Q: A tryptophan sits in a loop of this Ricin B lectin domain-containing protein, at the site where a 71-residue minibinder is modelled.

The target sequence is: MKKAKLILSTIVLTSLSSGFLGSGTVDASAYNNKVVSLRAASDTTLTVSRIPYNPILYFEIGMENYNQSDSTQRWVMEYNANAGGYYIREQIPGGVNSSPNYIWRDSRGGGFVDFSSNRENVGTLWKLYSAGQNSLGNIYFIENMSSGTYLNWSRGGHTDLGVFSTAFDWNREQRFIVQVEGEV

The starting binder is: MTPTQRERYEVLKSLNPEEVEILADDLGLEDNPLVVVEAIYDAYESGADNEELYAVADAFFEAYKARKAAQ

Folding the sequences together gives this model.
């Protein structure tokens, strides 16, 4: 049943005019065992980073200025084929002598994103939905598979630059470029 | 924006990425559906004259209604 075999010339041309295009469909496991950065699509100077604990906002993950040399900005993507999503872990443990931890939407409510040492903890699986591409890479909405909420960074206000997992909204900062930095 | 266009815009705006992909699959859309839906939003908001894009918006709305009727 093919109803909309429409080649949307304007959209296709706009995508092509933006430079380096990935395929319209991205292999779900394409990032397995890749080291990546998660850069804000709306402001590519910002990237998801492990940060010192913020006792006012209760998070250890936020946006910082992109720095290729900063290990706190690099993540390893581990594909779970049975679930159809990724675990996202630190490349380098966040301090001395600790194992790499996994980005986790914890159970406290309020959309908090934190770290779990247990990959099997509920809230450690994230699904990518392709939202186009630019010269740095493919752009995604990143859904927490346990909560149905989306990785989100705050622009402005009390929670400025904080990283959360919030209900989907087209106007929220929920688009991230998954930029390949290397291999595990 | 006409009242009918407003209704279609509001329905499309309420869809999350999974819902958009499901409806796009129903329609057999070959383009990236999240890119298409974003372009539809931009067209509605700017009042752009794009018959092809609005036809795709109508198709999404009809697919949405068809799924709701099946519930």
């Amino acid at each position: 049943m093919k109803k909309a075999k429409l080649i949307l010339s304007t959209i296709v041309l706009t995508s092509l005019s933006s430079g380096f295009l990935g395929s319209g469909t991205v292999d779900a496991s394409a990032y397995n065992n890749k080291v990546v950065s998660l850069r804000a699509a709306s402001d590519t100077t910002l990237t998801v980073s492990r940060i010192p604990y913020n006792p006012i906002l209760y998070f250890e993950i936020g946006m910082e200025n992109y720095n290729q040399s900063d290990s706190t900005q690099r993540w390893v993507m581990e594909y779970n084929a049975n679930a159809g999503g990724y675990y996202i872990r630190e490349q380098i443990p966040g301090g001395v002598n600790s194992s790499p931890n996994y980005i986790w939407r914890d159970s406290r409510g309020g959309g908090f994103v934190d770290f779990s040492s247990n990959r099997e903890n509920v809230g450690t699986l994230w699904k990518l939905y392709s939202a186009g591409q630019n010269s740095l890479g493919n752009i995604y909405f990143i859904e927490n598979m346990s909560s149905g909420t989306y990785l989100n960074w705050s622009r402005g206000g009390h929670t400025d630059l904080g990283v959360f997992s919030t209900a989907f909204d087209w106007n929220r900062e929920q688009r991230f470029i998954v930029q390949v930095e290397g291999e595990v | 924006m006409t009242p009918t266009q407003r209704e279609r815009y509001e329905v499309l705006k309420s869809l999350n990425p999974e819902e958009v992909e499901i409806l796009a699959d129903d329609l057999g859309l070959e383009d990236n559906p999240l890119v298409v839906v974003e372009a539809i939003y931009d067209a509605y908001e700017s009042g752009a004259d794009n018959e092809e894009l609005y036809a795709v918006a109508d198709a999404f709305f009809e697919a949405y209604k068809a799924r709701k009727a099946a519930q």

How do they meet?

A: All structures and binding outcomes here are computed from predicted interfaces, not measured. That tryptophan, target Trp170, touches binder Leu34, Val37 and Tyr41 in helix 3. Binder Pro17, in helix 2, lies against target Tyr129, Phe141, Tyr150 and Phe168, while helix 4 meets Leu8 and Ile11 on a target helix. Each variant is compared with the baseline, the best design so far.

Q: What comes of glutamine in place of Glu10 in the binder's helix 1, with isoleucine in place of Val56 in helix 4?

A: This variant is a far poorer predicted binder. Glu10 has no consistent target contact, while Val56 rests against target Leu8. The variant cannot be placed reliably, and neither substitution can be blamed alone.

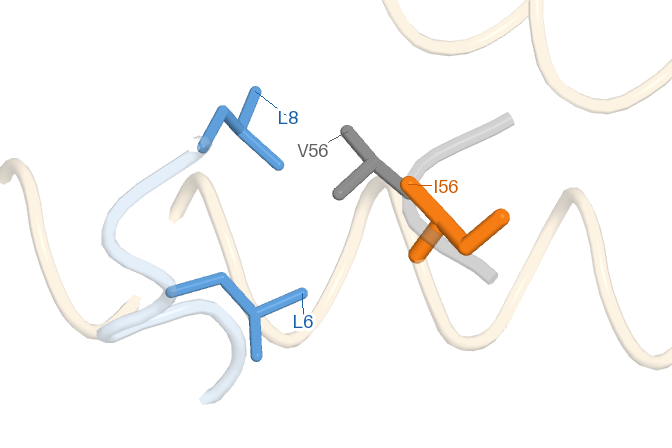
Isoleucine in place of Val56, overlaid on the baseline pose near target Leu6 and Leu8, with the old side chain gray, the new orange and target residues blue. Here and below, any dashes link polar atoms that lie close in one sampled model; the description keeps to bonds found in a majority of the models.

Q: And isoleucine in place of Val37, in helix 3?

A: It is a much poorer predicted binder. Valine lies against target Trp170, and with isoleucine the binding pose becomes uncertain. There may be little room for an extra carbon beside the ring.

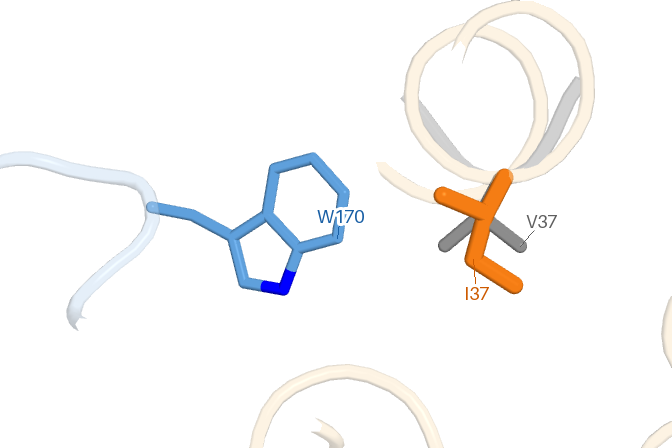
Isoleucine in place of Val37, overlaid on the baseline pose beside target Trp170.

Q: What about methionine in place of Val56?

A: That makes a far poorer predicted binder, with no dependable pose. The contact with target Leu8 may suit compact valine better than a longer hydrophobic side chain.

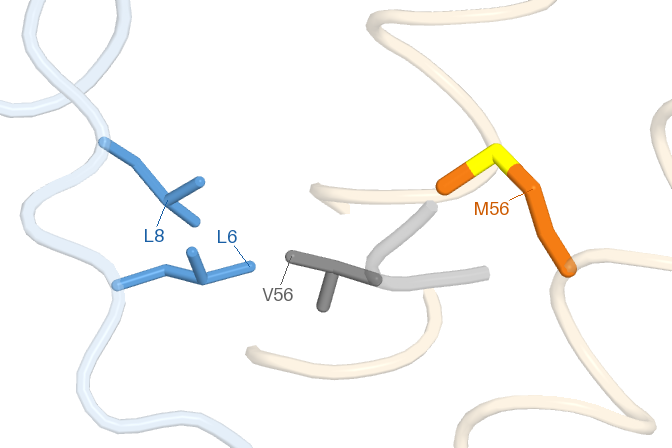
Methionine in place of Val56, overlaid on the baseline pose near target Leu6 and Leu8.

Q: How does asparagine in place of Asp31 fare, in the loop before helix 3?

A: The variant is a much poorer predicted binder. Aspartate only grazes target Leu8 and Val12, which does not explain why its neutral counterpart leaves the pose unresolved.

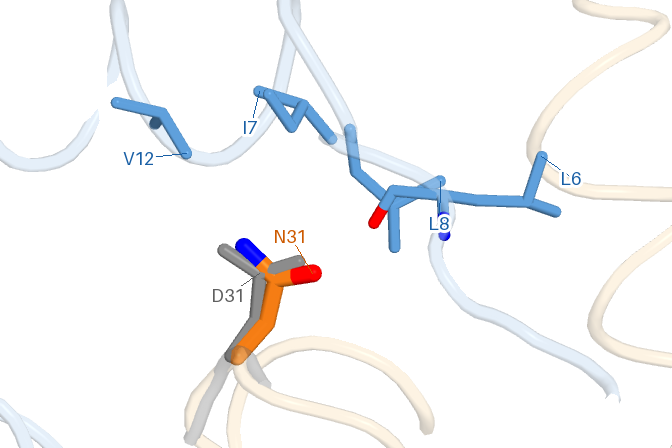
Asparagine in place of Asp31, overlaid on the baseline pose near target Leu6, Ile7, Leu8 and Val12.

Q: And tyrosine in place of Asn50, in the loop before helix 4?

A: A far poorer predicted binder results. Asn50 has no regular partner on the target, so contacts do not account for the variant's uncertain placement.

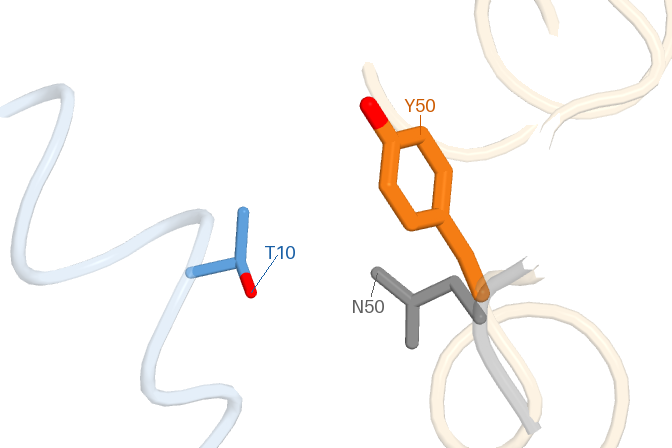
Tyrosine in place of Asn50, overlaid on the baseline pose near target Thr10.

Q: What does tyrosine in place of Glu30, a binder loop residue, do?

A: It gives a much poorer predicted binder, without a trustworthy pose. Glutamate only brushes target Lys5, too lightly to offer a clear explanation.

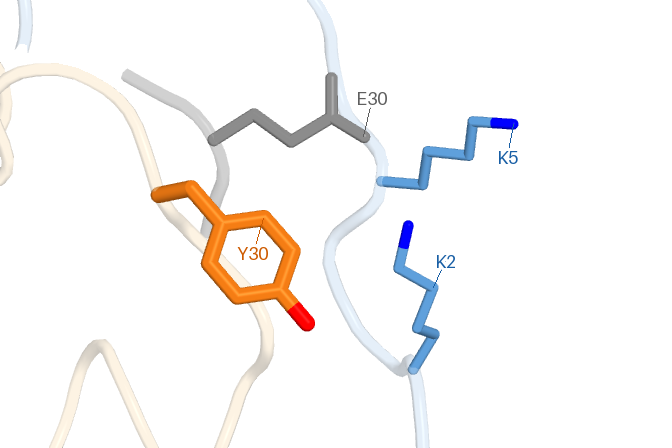
Tyrosine in place of Glu30, overlaid on the baseline pose near target Lys2 and Lys5.

Q: What about isoleucine in place of Glu18, in helix 2?

A: This is a far poorer predicted binder. Glutamate touches target Tyr129 but sits near the like charge of target Glu143. Isoleucine removes that charge yet yields no reliable pose, suggesting that a branched hydrophobic side chain is a poor fit here.

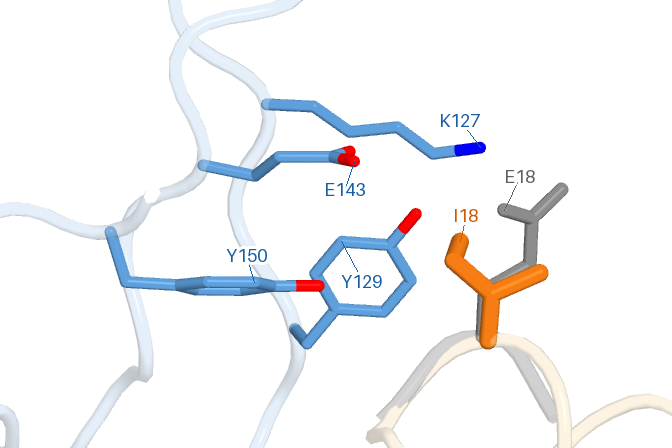
Isoleucine in place of Glu18, overlaid on the baseline pose near target Lys127, Tyr129, Glu143 and Tyr150.

Q: And glycine in place of Asn32, in the loop before helix 3?

A: It is a comparable predicted binder, so the start remains the baseline. Asparagine's hydrogen bonds to target Ser130 and its backbone disappear, as does binder Leu34's contact with target Trp170. They appear dispensable in this setting.

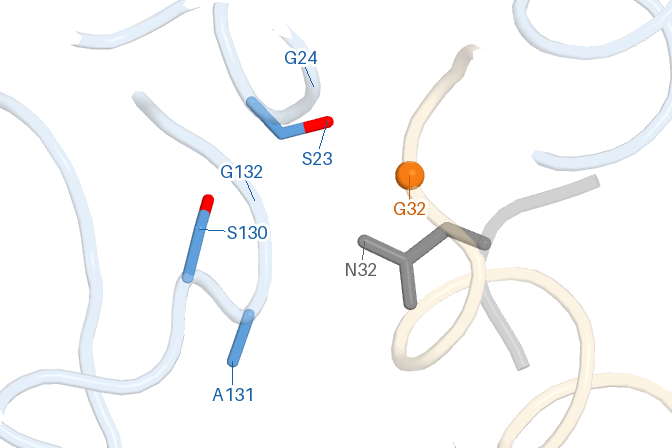
Glycine in place of Asn32, with target Ser23, Gly24, Ser130, Ala131 and Gly132.

Q: How does arginine in place of Glu18 fare?

A: The variant is a far better predicted binder and becomes the baseline. Arginine keeps the contact with target Tyr129 and ends the like-charge pairing with target Glu143, while binder Asn16 gains contact with target Tyr150. Given the isoleucine result, the benefit probably depends on a long, positive side chain, beyond simply removing the acid.

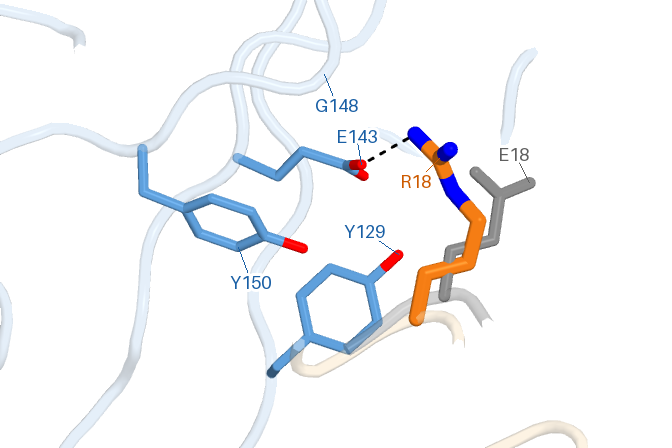
Arginine in place of Glu18, with target Tyr129, Glu143, Gly148 and Tyr150.

Q: What about methionine in place of Leu15 with isoleucine in place of Gly28, both in binder loops?

A: Together they make a much poorer predicted binder with no settled pose. In the baseline, Leu15's backbone hydrogen-bonds to target Trp170, and Gly28 skims target Ala4, Lys5 and Leu6. Replacing flexible glycine could strain its loop, but the effects cannot be separated.

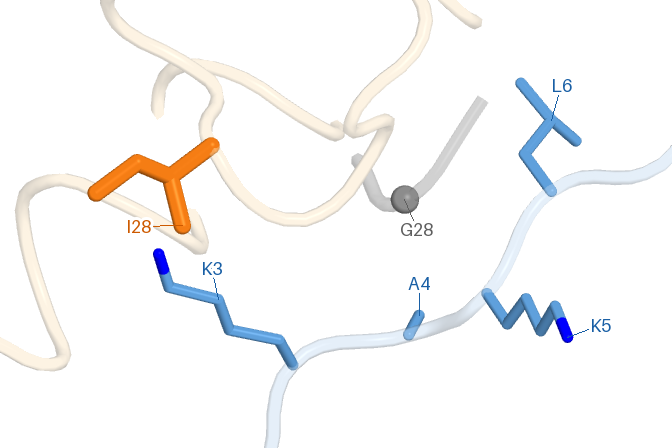
Isoleucine in place of Gly28, overlaid on the baseline pose near target Lys3, Ala4, Lys5 and Leu6.

Q: And valine in place of Pro17 in helix 2, with methionine in place of Glu38 in helix 3?

A: This variant is a far poorer predicted binder and cannot be positioned with confidence. It replaces both the proline against the target's aromatic cluster and the glutamate that forms a salt bridge with target Arg175. Either substitution, or both, could be responsible.

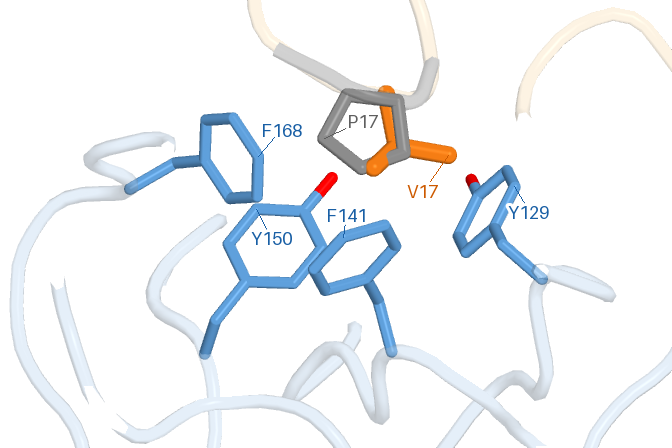
Valine in place of Pro17, overlaid on the baseline pose near target Tyr129, Phe141, Tyr150 and Phe168.

Q: What comes of glycine in place of Asp25 in helix 2, with glutamine in place of Asn32?

A: The result is a better predicted binder, and both substitutions carry forward. Glycine gives up a salt bridge with target Lys3. Glutamine still hydrogen-bonds to target Ser130, but its backbone partner is now target Gly132.

The pose shifts, bringing binder Asp31, Glu38 and Leu53 against target Val12, Trp170 and Ile11 respectively, while binder Leu15 loses its backbone bond to Trp170. Glutamine's longer reach may help, though neither substitution can take sole credit.

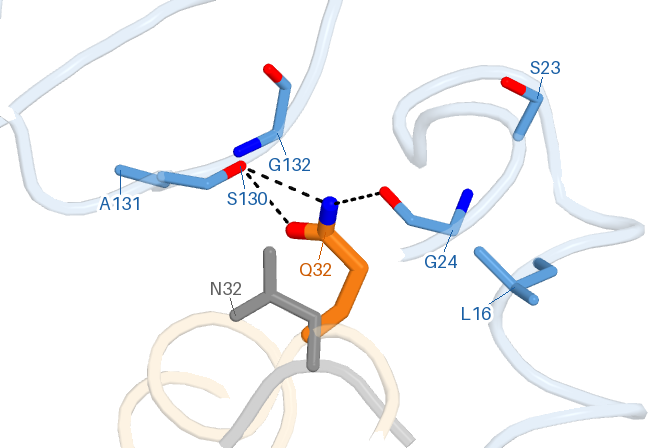
Glutamine in place of Asn32, with target Ser23, Gly24, Ser130, Ala131 and Gly132.

Q: What does leucine in place of Tyr41 do, in helix 3?

A: It makes a better predicted binder, which becomes the baseline. Leucine stays against target Trp170 but lacks tyrosine's hydrogen bond to target Asn171. Trp170 gains hydrogen bonds with the backbones of binder Lys13 and Leu15, plus contact with binder Leu34, while the Asp31 and Leu53 contacts with the target helix lapse. The smaller side chain may let the tryptophan settle more snugly.

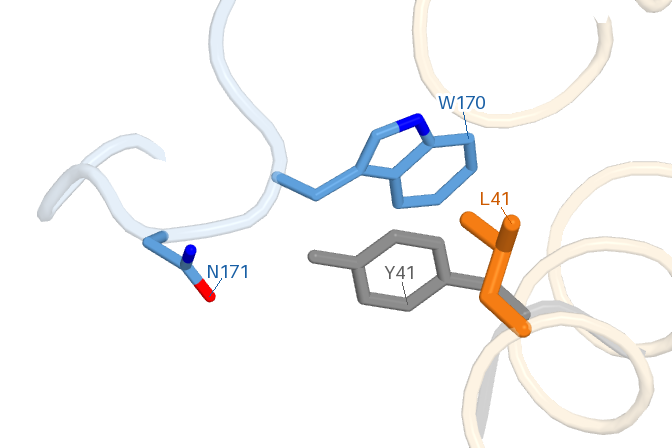
Leucine in place of Tyr41, with target Trp170 and Asn171.

Q: And arginine in place of Glu38?

A: As a predicted binder it is about level, and the baseline stands. Arginine still lies against target Trp170, but the salt bridge with target Arg175 goes, along with the backbone bonds from binder Lys13 and Leu15. Packing may matter more than charge at this position.

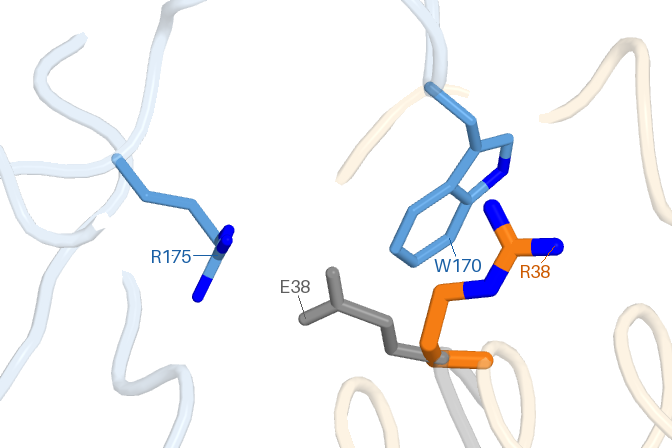
Arginine in place of Glu38, with target Trp170 and Arg175.

Q: How about tryptophan in place of Pro17?

A: That is a far poorer predicted binder, with no credible pose. Proline nestles among the target's aromatic rings, where tryptophan is probably too bulky.

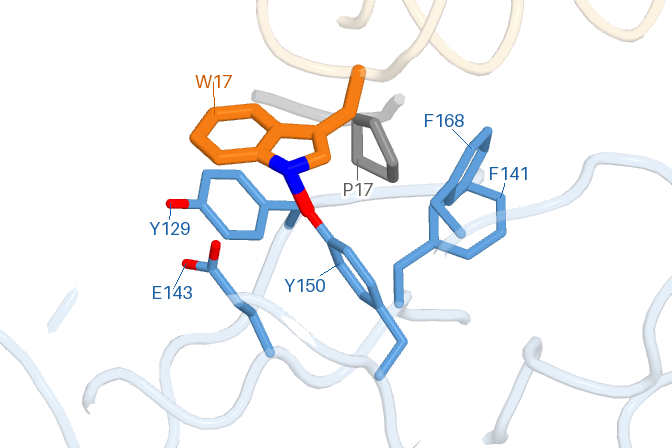
Tryptophan in place of Pro17, with target Tyr129, Phe141, Glu143, Tyr150 and Phe168.

Q: And leucine in place of Glu30?

A: It is a similar predicted binder and is not kept. Neither residue holds a lasting target contact, so the negative charge seems unnecessary in this baseline.

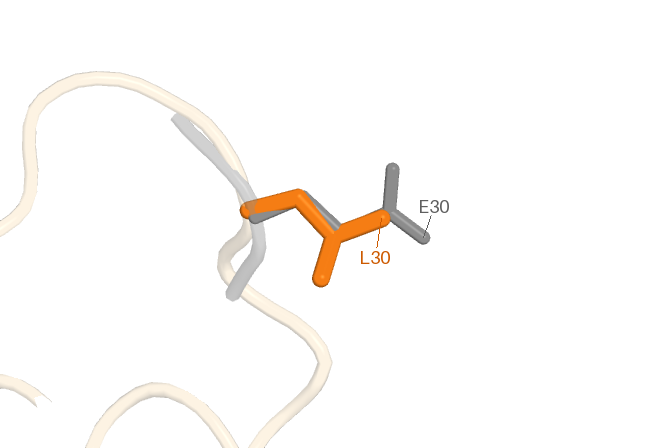
Leucine in place of Glu30, with no target residue near enough to draw.

Q: What about arginine in place of Asp31?

A: The variant is a roughly equal predicted binder, so aspartate stays. Aspartate just skims target Val12, Gly24 and Thr25, whereas arginine rests against target Leu21. Binder Leu15 loses its backbone bond to target Trp170, possibly offsetting that gain.

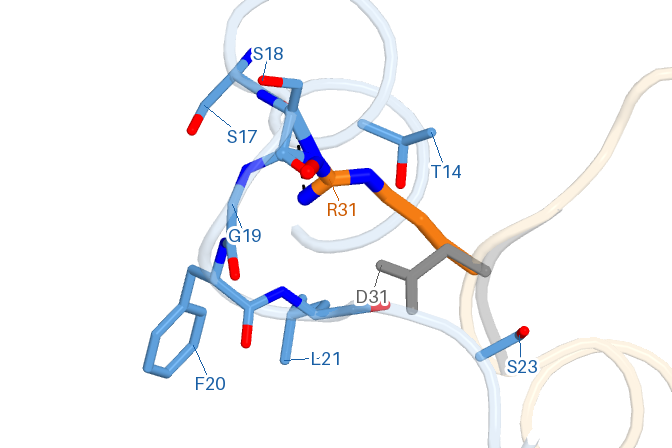
Arginine in place of Asp31, with target residues including Ser17, Ser18, Phe20 and Leu21.

Q: How does isoleucine in place of Pro17 fare?

A: It is a much poorer predicted binder. Isoleucine touches the same aromatic residues, but binder Lys13 and Leu15 lose their backbone bonds to target Trp170, and binder Asn16 leaves target Phe168. Proline's rigid ring may hold the neighbouring backbone in shape as well as filling the site.

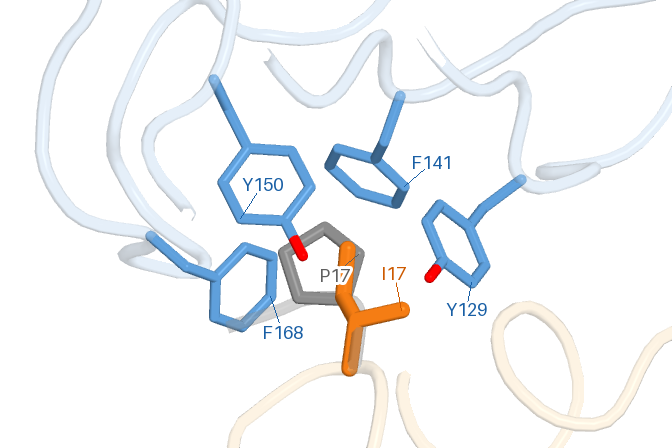
Isoleucine in place of Pro17, with target Tyr129, Phe141, Tyr150 and Phe168.

Q: Which design ranks best overall?

A: The one carrying Arg18, Gly25, Gln32 and Leu41 is a far better predicted binder than the start, with a confidently modelled interface.

Its sequence is: MTPTQRERYEVLKSLNPREVEILAGDLGLEDQPLVVVEAILDAYESGADNEELYAVADAFFEAYKARKAAQ

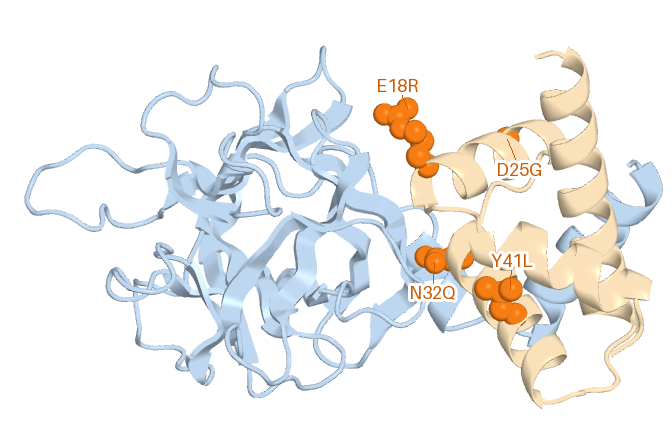
The whole final complex, target pale blue and binder pale orange, with side chains that differ from the start as orange spheres.

Q: What does this target want from a binder?

A: The predictions favor proline at binder position 17, against target Tyr129, Phe141, Tyr150 and Phe168. Beside it they favor arginine at 18, which forms a salt bridge with target Glu143 in the final model.

Around target Trp170 they favor modest aliphatic side chains, namely binder Leu34, Val37 and Leu41, with a long side chain of either charge at 38 and backbone hydrogen bonds from Lys13 and Leu15. Binder Gln32, reaching target Ser130 and Gly132, is favored together with Gly25, and compact Val56 suits target Leu8.

They argue against replacing binder Pro17, enlarging Val37 or Val56, or having glutamate or isoleucine at 18. They also counsel care in loops with little target contact, since tyrosine at 30 or 50 and asparagine at 31 each make the starting design a far poorer predicted binder.